# Mutating a nanobody against a DUF1499 protein

The target was a DUF1499 domain-containing protein from Actinomycetes, possibly a single domain of a longer chain.

Target sequence: MGLFASNGTLEKSYSDDVDAVRTAITEHCREQGHHLGSVSQDQMRFEVSTKRTAMNWGTAVVLTLTPTGSGTNVVIDYDNVDGSPRALMDGRKNTKTITKFVDGLSATLHG

Starting nanobody: QVQLVESGGGLVQPGGSLRLSCAASGSMSKPFAMGWYRQAPGEQRESVASMFGDGETMYADSVKGRFTISRDNAKNTVALQMNSLKPEDTAVYYCHALQFRRGRIRQYWGQGTQVTVSS

Structure prediction before any mutation:
Amino acid sequence: MGLFASNGTLEKSYSDDVDAVRTAITEHCREQGHHLGSVSQDQMRFEVSTKRTAMNWGTAVVLTLTPTGSGTNVVIDYDNVDGSPRALMDGRKNTKTITKFVDGLSATLHG
Amino acid sequence: QVQLVESGGGLVQPGGSLRLSCAASGSMSKPFAMGWYRQAPGEQRESVASMFGDGETMYADSVKGRFTISRDNAKNTVALQMNSLKPEDTAVYYCHALQFRRGRIRQYWGQGTQVTVSS
């Protein structure tokens, strides 16, 4: 069996326009205590480190927004911070933190 | 090419103190976060302390009140002051840095420095 990386890419399509998605990213990070870093000049790329706790070492995230005819597409590149070989030993990606982040973003948009 | 280099490890008696230092070599621009992790033999690596660019810090419960993370802005280095050391603090301590660069995620780990607390 090969090694499984601690990083990955997710893709989400929203019916909301780009301005709504940008606002939701900012609000989600503020509400959850995620560290929002640089925003690109075109305001289409957002750099985030999810909140770290004693039990959760956080995830580095880059969100890239692309407007579509029906809304906004978001590419979500992530890399877990733990860097631990143990996360690779069980042969499964640890996606719990990034999944929670994305679910929270969707909830912020819709409600 | 960025390398993190730890220093300050060693052998110390219980109750003693050590100060770890971590310097980035090469041309590393401001990291988003820097921190310390440790790993004892047969155990998983655990977070010890982190500092973000805004000055916010996080500490593992097992080290709160005994360890202090600090940053030397002039040298772009991070240090860990470890007081009241216990045998369970024995581990290899690793420096870590997180950087976003041109939309890419970069993580850097040092080679580790051994801390041994033994009576």

In the starting model, the nanobody lay across target strands bearing E47, S49, A60 to V62 and Y78 to N80. It also reached H35 and the loops holding R52, W57 and V81. Numbering is sequential along each chain and follows no antibody scheme.

Every structure and outcome here was computed, and none was checked by experiment. Each variant added two mutations to the incumbent, the best design up to that point, and was compared with it.

## 1. F32L and E56D

The nanobody's F32, in CDR1, rested against target H35, G37 and S49, while E56 in CDR2 also met H35. With both side chains made smaller, the modelled interaction became much weaker. No reliable pose emerged, perhaps because leucine lacks a broad ring and aspartate has less reach.

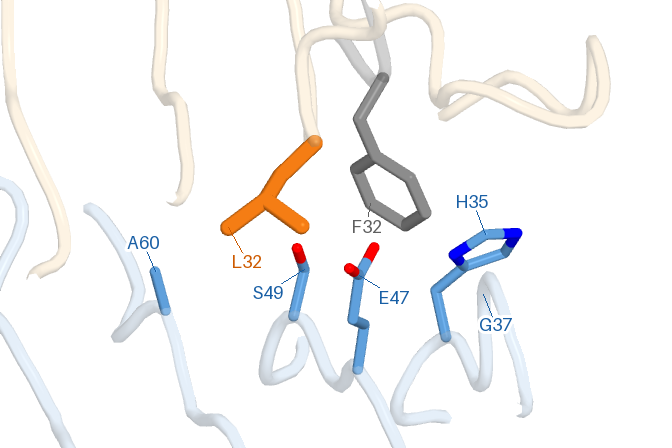
F32L near target H35, G37 and S49, with the old side chain gray, the new one orange and target residues blue. These views use one predicted model apiece and draw its polar contacts as dashes; the description keeps to bonds found in a majority of the models.

## 2. H96Y and G103S

Both mutations fell in CDR3, where H96 touched target V81 and G103 grazed target R45, E47 and V62. This variant was far less likely to bind, by the model, and could not be placed with confidence. Tyrosine may have crowded V81, or serine may have restricted the loop.

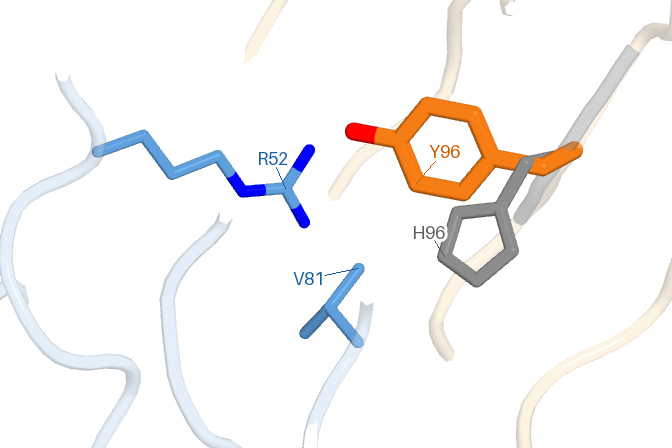
H96Y laid onto the earlier pose, beside target R52 and V81.

## 3. F52L and L98V

F52 in CDR2 lay against target H35 and R52, and L98 in CDR3 against target A60. Trimming both was computed to be strongly unfavorable, and the pose became uncertain. The replacements were still hydrophobic, which suggested that size or shape mattered in at least one spot.

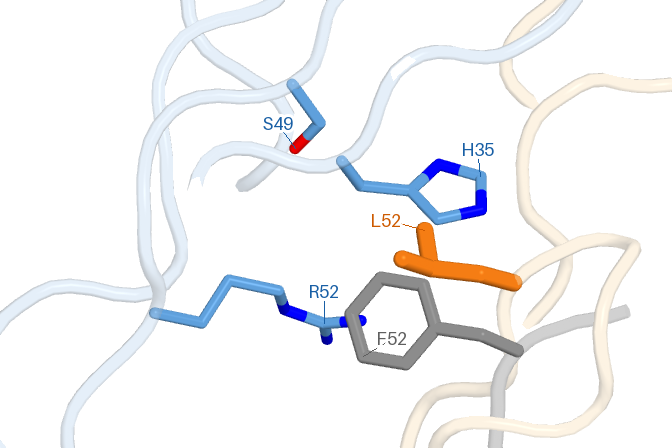
F52L with target H35, S49 and R52.

## 4. A33R and D54E

A33 in CDR1 only brushed target R52, as D54 in CDR2 did target H35. The model judged binding much less likely with the longer side chains and gave no dependable pose. A new arginine beside R52 could have brought crowding and charge repulsion, though D54E may have contributed.

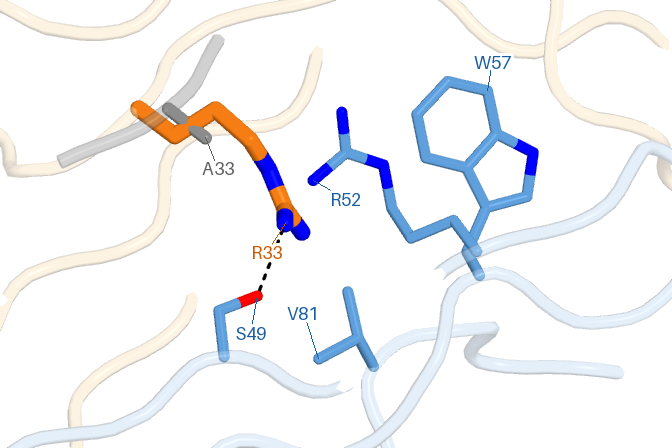
A33R among target S49, R52, W57 and V81.

## 5. F52Q and F100R

This variant replaced two rings: F52, against target H35 and R52, and CDR3's F100, over target E47, A60 and V62. The modelled interaction weakened sharply, leaving no credible pose. Arginine might in principle pair with E47, but it would probably cover the nonpolar A60 and V62 poorly.

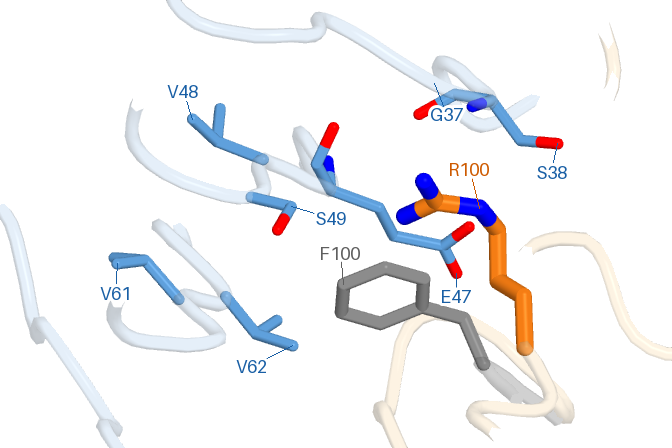
F100R laid onto the earlier pose, near target E47, S49, V61 and V62.

## 6. S50D and F100Y

S50 in CDR2 hydrogen-bonded to target R52, and F100 covered target E47, A60 and V62. Predicted binding was essentially unchanged, so the incumbent stayed.

In a shifted pose, D50 formed a salt bridge with R52, while Y100 met target R45 and V62 and hydrogen-bonded to D77. The nanobody's F32 traded H35 and S49 for E47 and A60. The new polar bonds may simply have offset the contacts given up.

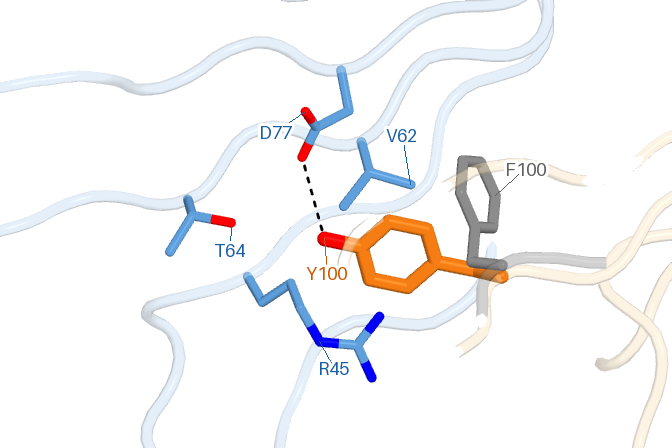
F100Y near target R45, V62, T64 and D77, with the old binder laid onto the new pose.

## 7. H96V and F100R

H96 bordered target V81, and F100 sat on the patch around target A60 and V62. The pair was computed to be highly unfavorable, with no trustworthy pose. This echoed variant 5 and cast more suspicion on F100R, although it was never tried alone.

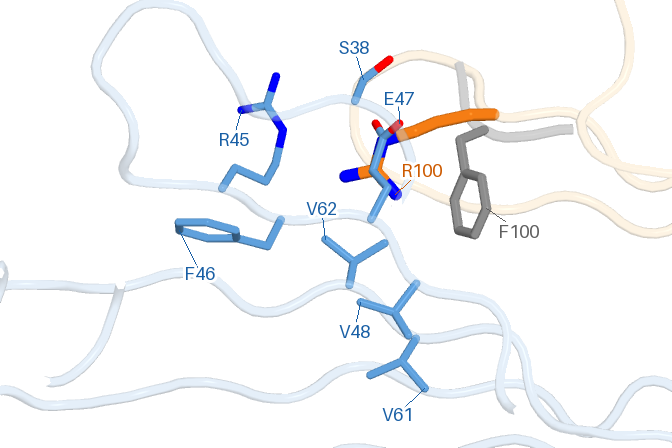
F100R laid onto the earlier pose, with target R45, E47, V61 and V62.

## 8. A33I and E56T

A33 sat at the edge of target R52, and E56 leaned on target H35. By the model, the variant was less likely to bind.

I33 only skimmed target S49 and R52, T56 hardly reached H35, and framework W109 lost touch with target D82. The added bulk at position 33 apparently bought too little to cover these losses.

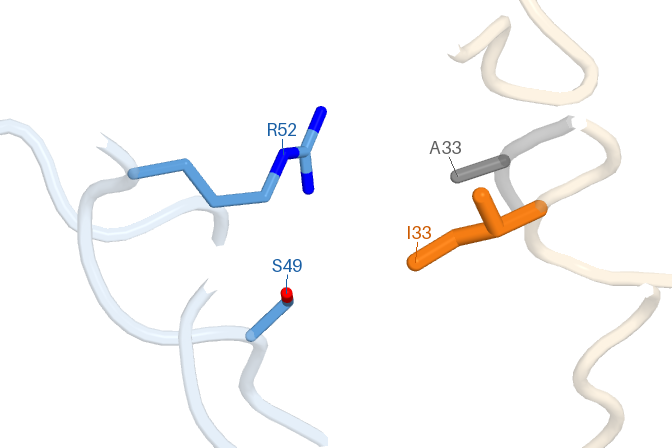
A33I beside target S49 and R52.

## 9. F52Y and M58K

In CDR2, F52 contacted target H35 and R52, whereas M58 had only a glancing contact with R52. The modelled interaction got stronger, and this variant became the incumbent.

Y52 stayed against H35, though no longer against R52, and K58 lightly touched target G33. Nearby, the nanobody's D54 gained a hydrogen bond to H35. Keeping the ring while adding a hydroxyl may have suited this polar edge, but the two mutations could not be credited separately.

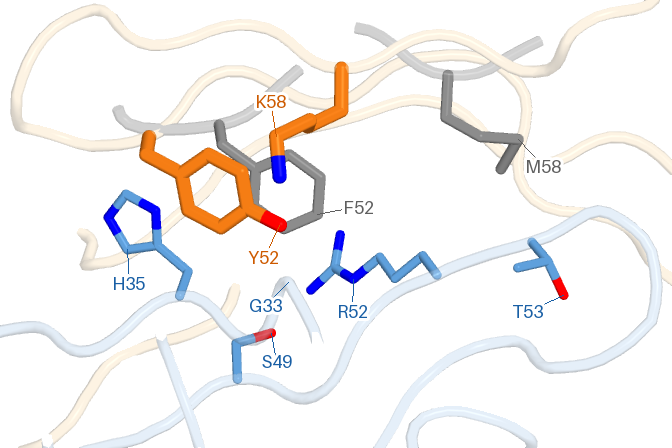
F52Y and M58K with target G33, H35, R52 and T53.

## 10. D54A and L98H

D54 now hydrogen-bonded to target H35, and L98 rested on target A60. Binding became far less likely in the model, which settled on no clear pose. Alanine could not keep the hydrogen bond, and a polar histidine was plausibly a poor match for A60.

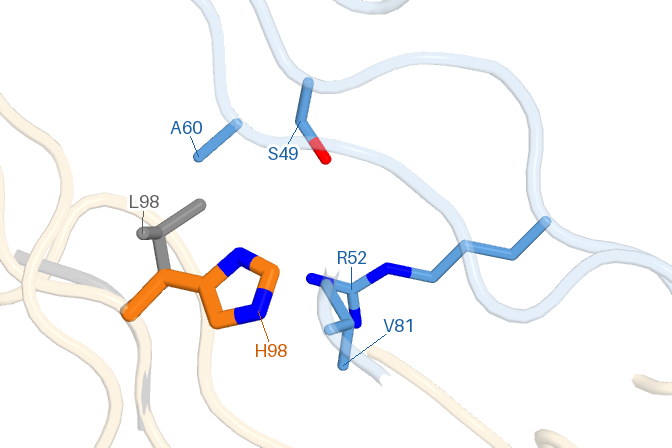
L98H laid onto the earlier pose, near target R52, A60 and V81.

## 11. F32L and Y52R

F32 touched target H35, G37, E47 and S49, and Y52 also lay against H35. Replacing both rings was computed to be very unfavorable, and no convincing pose remained. Besides the loss of flat surface, a positive charge close to target R52 may have hurt.

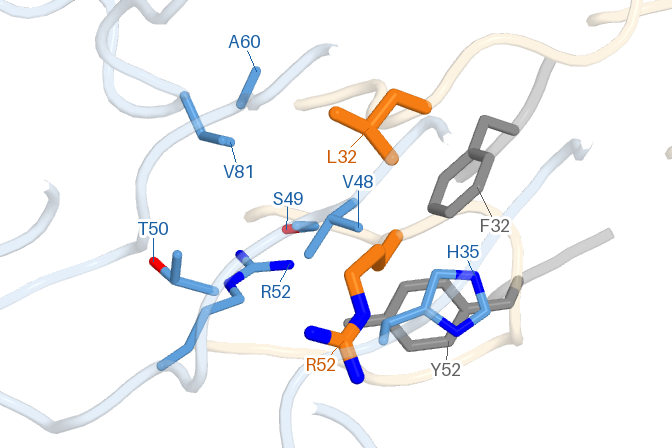
F32L and Y52R with target H35, S49, R52 and A60.

## 12. Y52S and G103V

Y52 met target H35, while G103 passed close to target R45 and V62. The modelled interaction was far weaker and the placement unreliable. Serine kept a hydroxyl without the ring, probably leaving a gap, and branched valine may have strained CDR3.

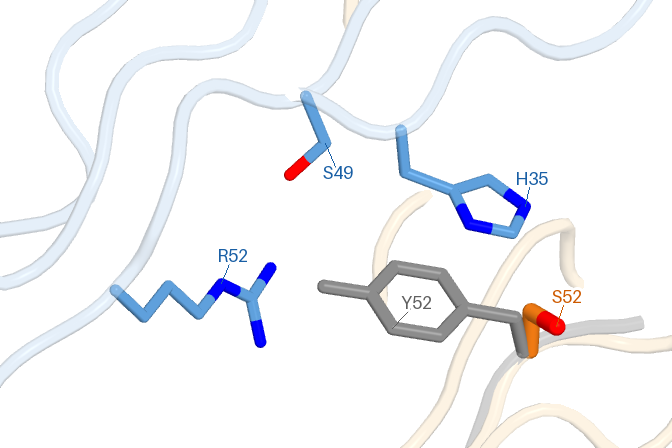
Y52S laid onto the earlier pose, beside target H35, S49 and R52.

## 13. R102G and Q107R

In CDR3, R102 had no lasting target contact. Q107 hydrogen-bonded to target D79 and the backbone of N80, and touched V81. This variant was much more likely to bind, by the model, and took over as incumbent.

R107 formed a salt bridge with D79, kept the N80 bond and added one to target S6. G102 still made no stable contact. The pose shifted, with the nanobody's F32 leaving target G37 and gaining T59, A60 and V81. Pairing a positive charge with D79 was a likely benefit, though glycine may also have let the loop settle differently.

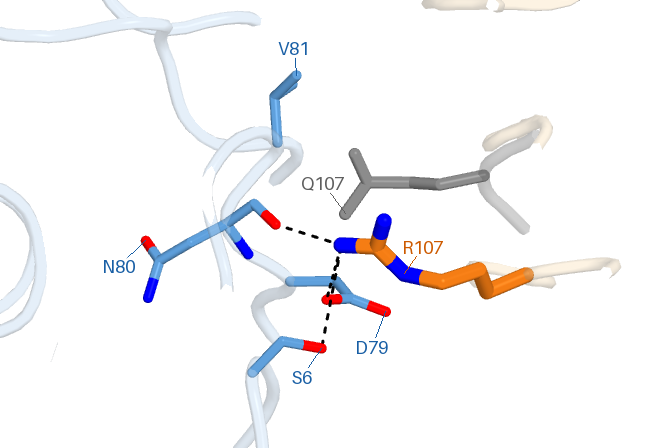
Q107R with target S6, D79, N80 and V81.

## 14. I105V and R106L

CDR3's I105 lay along target A60, V61, V62, D77 and Y78, while R106 had no consistent partner. The change was computed to be favorable, making this the new incumbent.

V105 nestled against A60, Y78 and D79, and its backbone hydrogen-bonded to D77. The nanobody's F100 gained target V61, and the backbone of G102 bonded to target R45, though a few contacts elsewhere lapsed. The smaller valine may have let CDR3 approach more closely. L106 stayed off the target, so contacts did not explain any part it played.

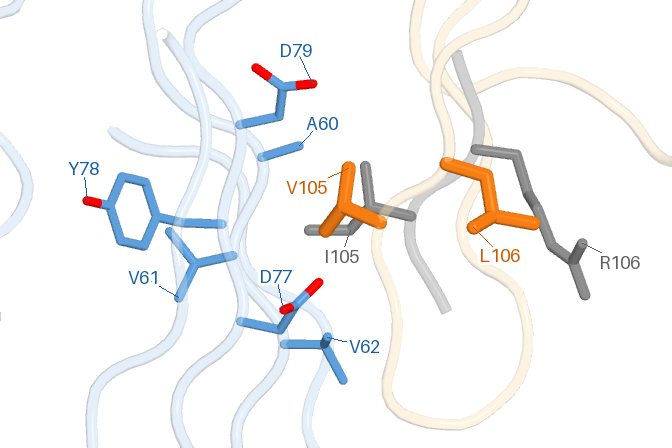
I105V and R106L near target A60, V62, D77, Y78 and D79.

## 15. F32T and V105K

F32 now covered target S49, A60 and V81, while V105 touched A60, Y78 and D79 and bonded to D77 through its backbone. The model found this variant far less likely to bind and could not position it reliably. Despite the nearby aspartates, lysine was probably too long for the spot, and threonine too small to replace a ring.

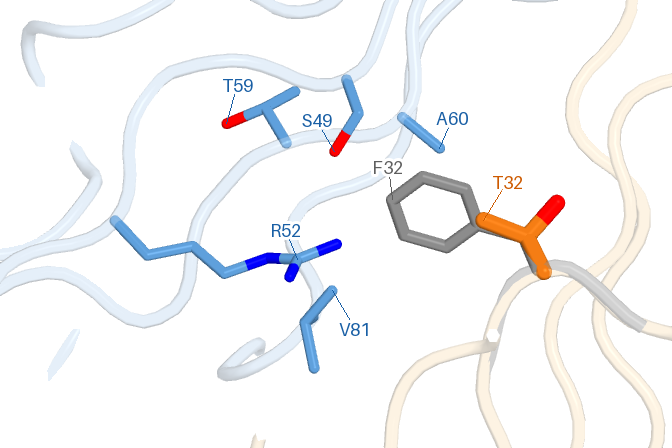
F32T laid onto the earlier pose, with target S49, A60 and V81.

## 16. F100Y and R107S

F100 spanned target E47 and A60 to V62, and R107 held target D79 and the N80 backbone. The modelled interaction grew much weaker, with no well-defined pose. Because F100Y had been tolerated in variant 6, losing the salt bridge seemed the likelier cause, although that earlier variant had a different background and pose.

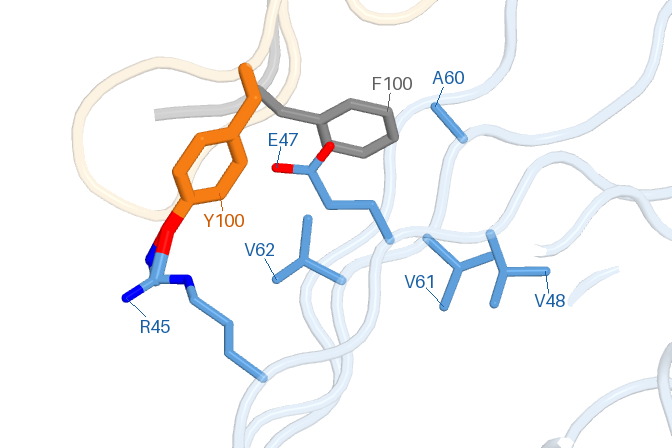
F100Y with target R45, E47, A60 and V62.

## 17. Y52V and R107Q

By now Y52 lay against target R52 and V81 and hydrogen-bonded to the backbone of W57, while R107 engaged target D79 and N80. Together the mutations were computed to be strongly unfavorable.

V52 retained only R52, and Q107 kept just a hydrogen bond to D79. The nanobody's F32 lost A60 and V81, and D54 lost its salt bridge to R52. New contacts, including some with target G83 and P85, evidently did not compensate. The result fitted a preference for both the ring and the charge without separating them.

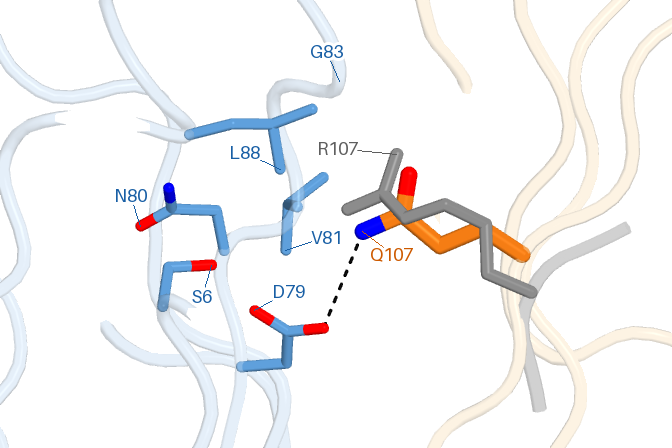
R107Q near target S6, D79, N80 and V81.

## 18. L98E and R104L

In CDR3, L98 rested against target D79 and V81, and R104 formed a salt bridge with target D77. Binding was much less likely by the model, and the pose was unresolved. Glutamate probably brought a repelling charge next to D79, while leucine could not pair with D77.

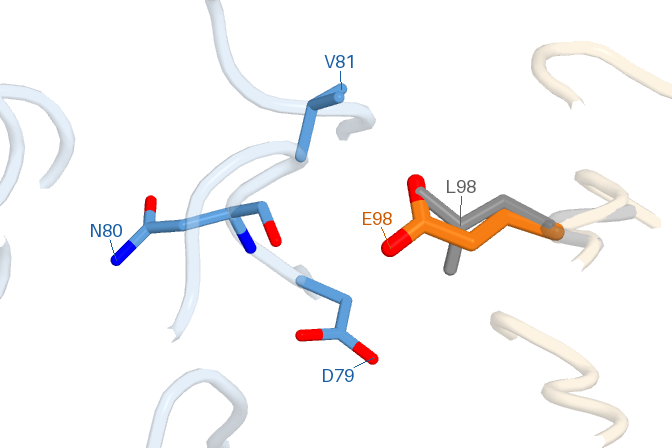
L98E laid onto the earlier pose, beside target D79, N80 and V81.

## The resulting design

Variant 14 was the best overall, carrying F52Y, M58K, R102G, I105V, R106L and Q107R. Its modelled interaction was much stronger than the starting nanobody's, and its interface was predicted with confidence.

Final nanobody: QVQLVESGGGLVQPGGSLRLSCAASGSMSKPFAMGWYRQAPGEQRESVASMYGDGETKYADSVKGRFTISRDNAKNTVALQMNSLKPEDTAVYYCHALQFRGGRVLRYWGQGTQVTVSS

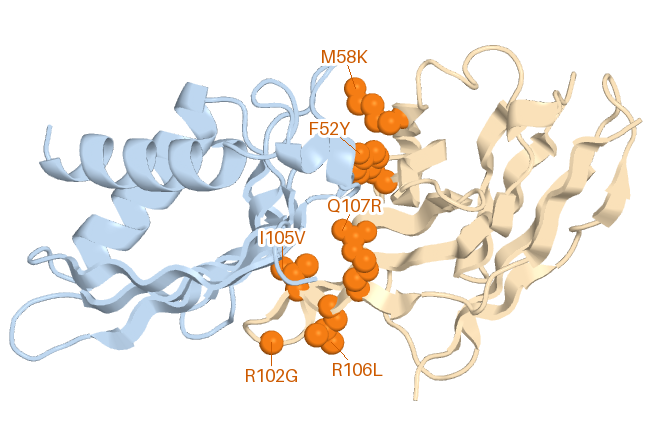
The final complex, with the target pale blue, the nanobody pale orange and side chains that differ from the start as orange spheres.

## What this target wants from a binder

The predictions favored hydrophobic cover over target A60 to V62 and V81, supplied by rings at nanobody positions 32 and 100, leucine at 98 and a compact valine at 105. They also favored matched charges on either side: nanobody R104 and R107 against target D77 and D79, and nanobody D54 and E56 against target R52.

In the final model, the nanobody's Y52 joined ring contact with a hydrogen bond to the backbone of target W57, a residue also met by K58 and S50. The CDR3 backbone bonded to target R45 and D77, and framework Y37, Q44 and S47 engaged the target from V81 to P85.

The predictions argued against removing the rings at nanobody positions 32, 52 and 100, putting charges at 98, 100 or 105, enlarging A33 or G103, and giving up the arginines facing the target's aspartates. Since mutations always came in pairs, each single-position preference remained an inference.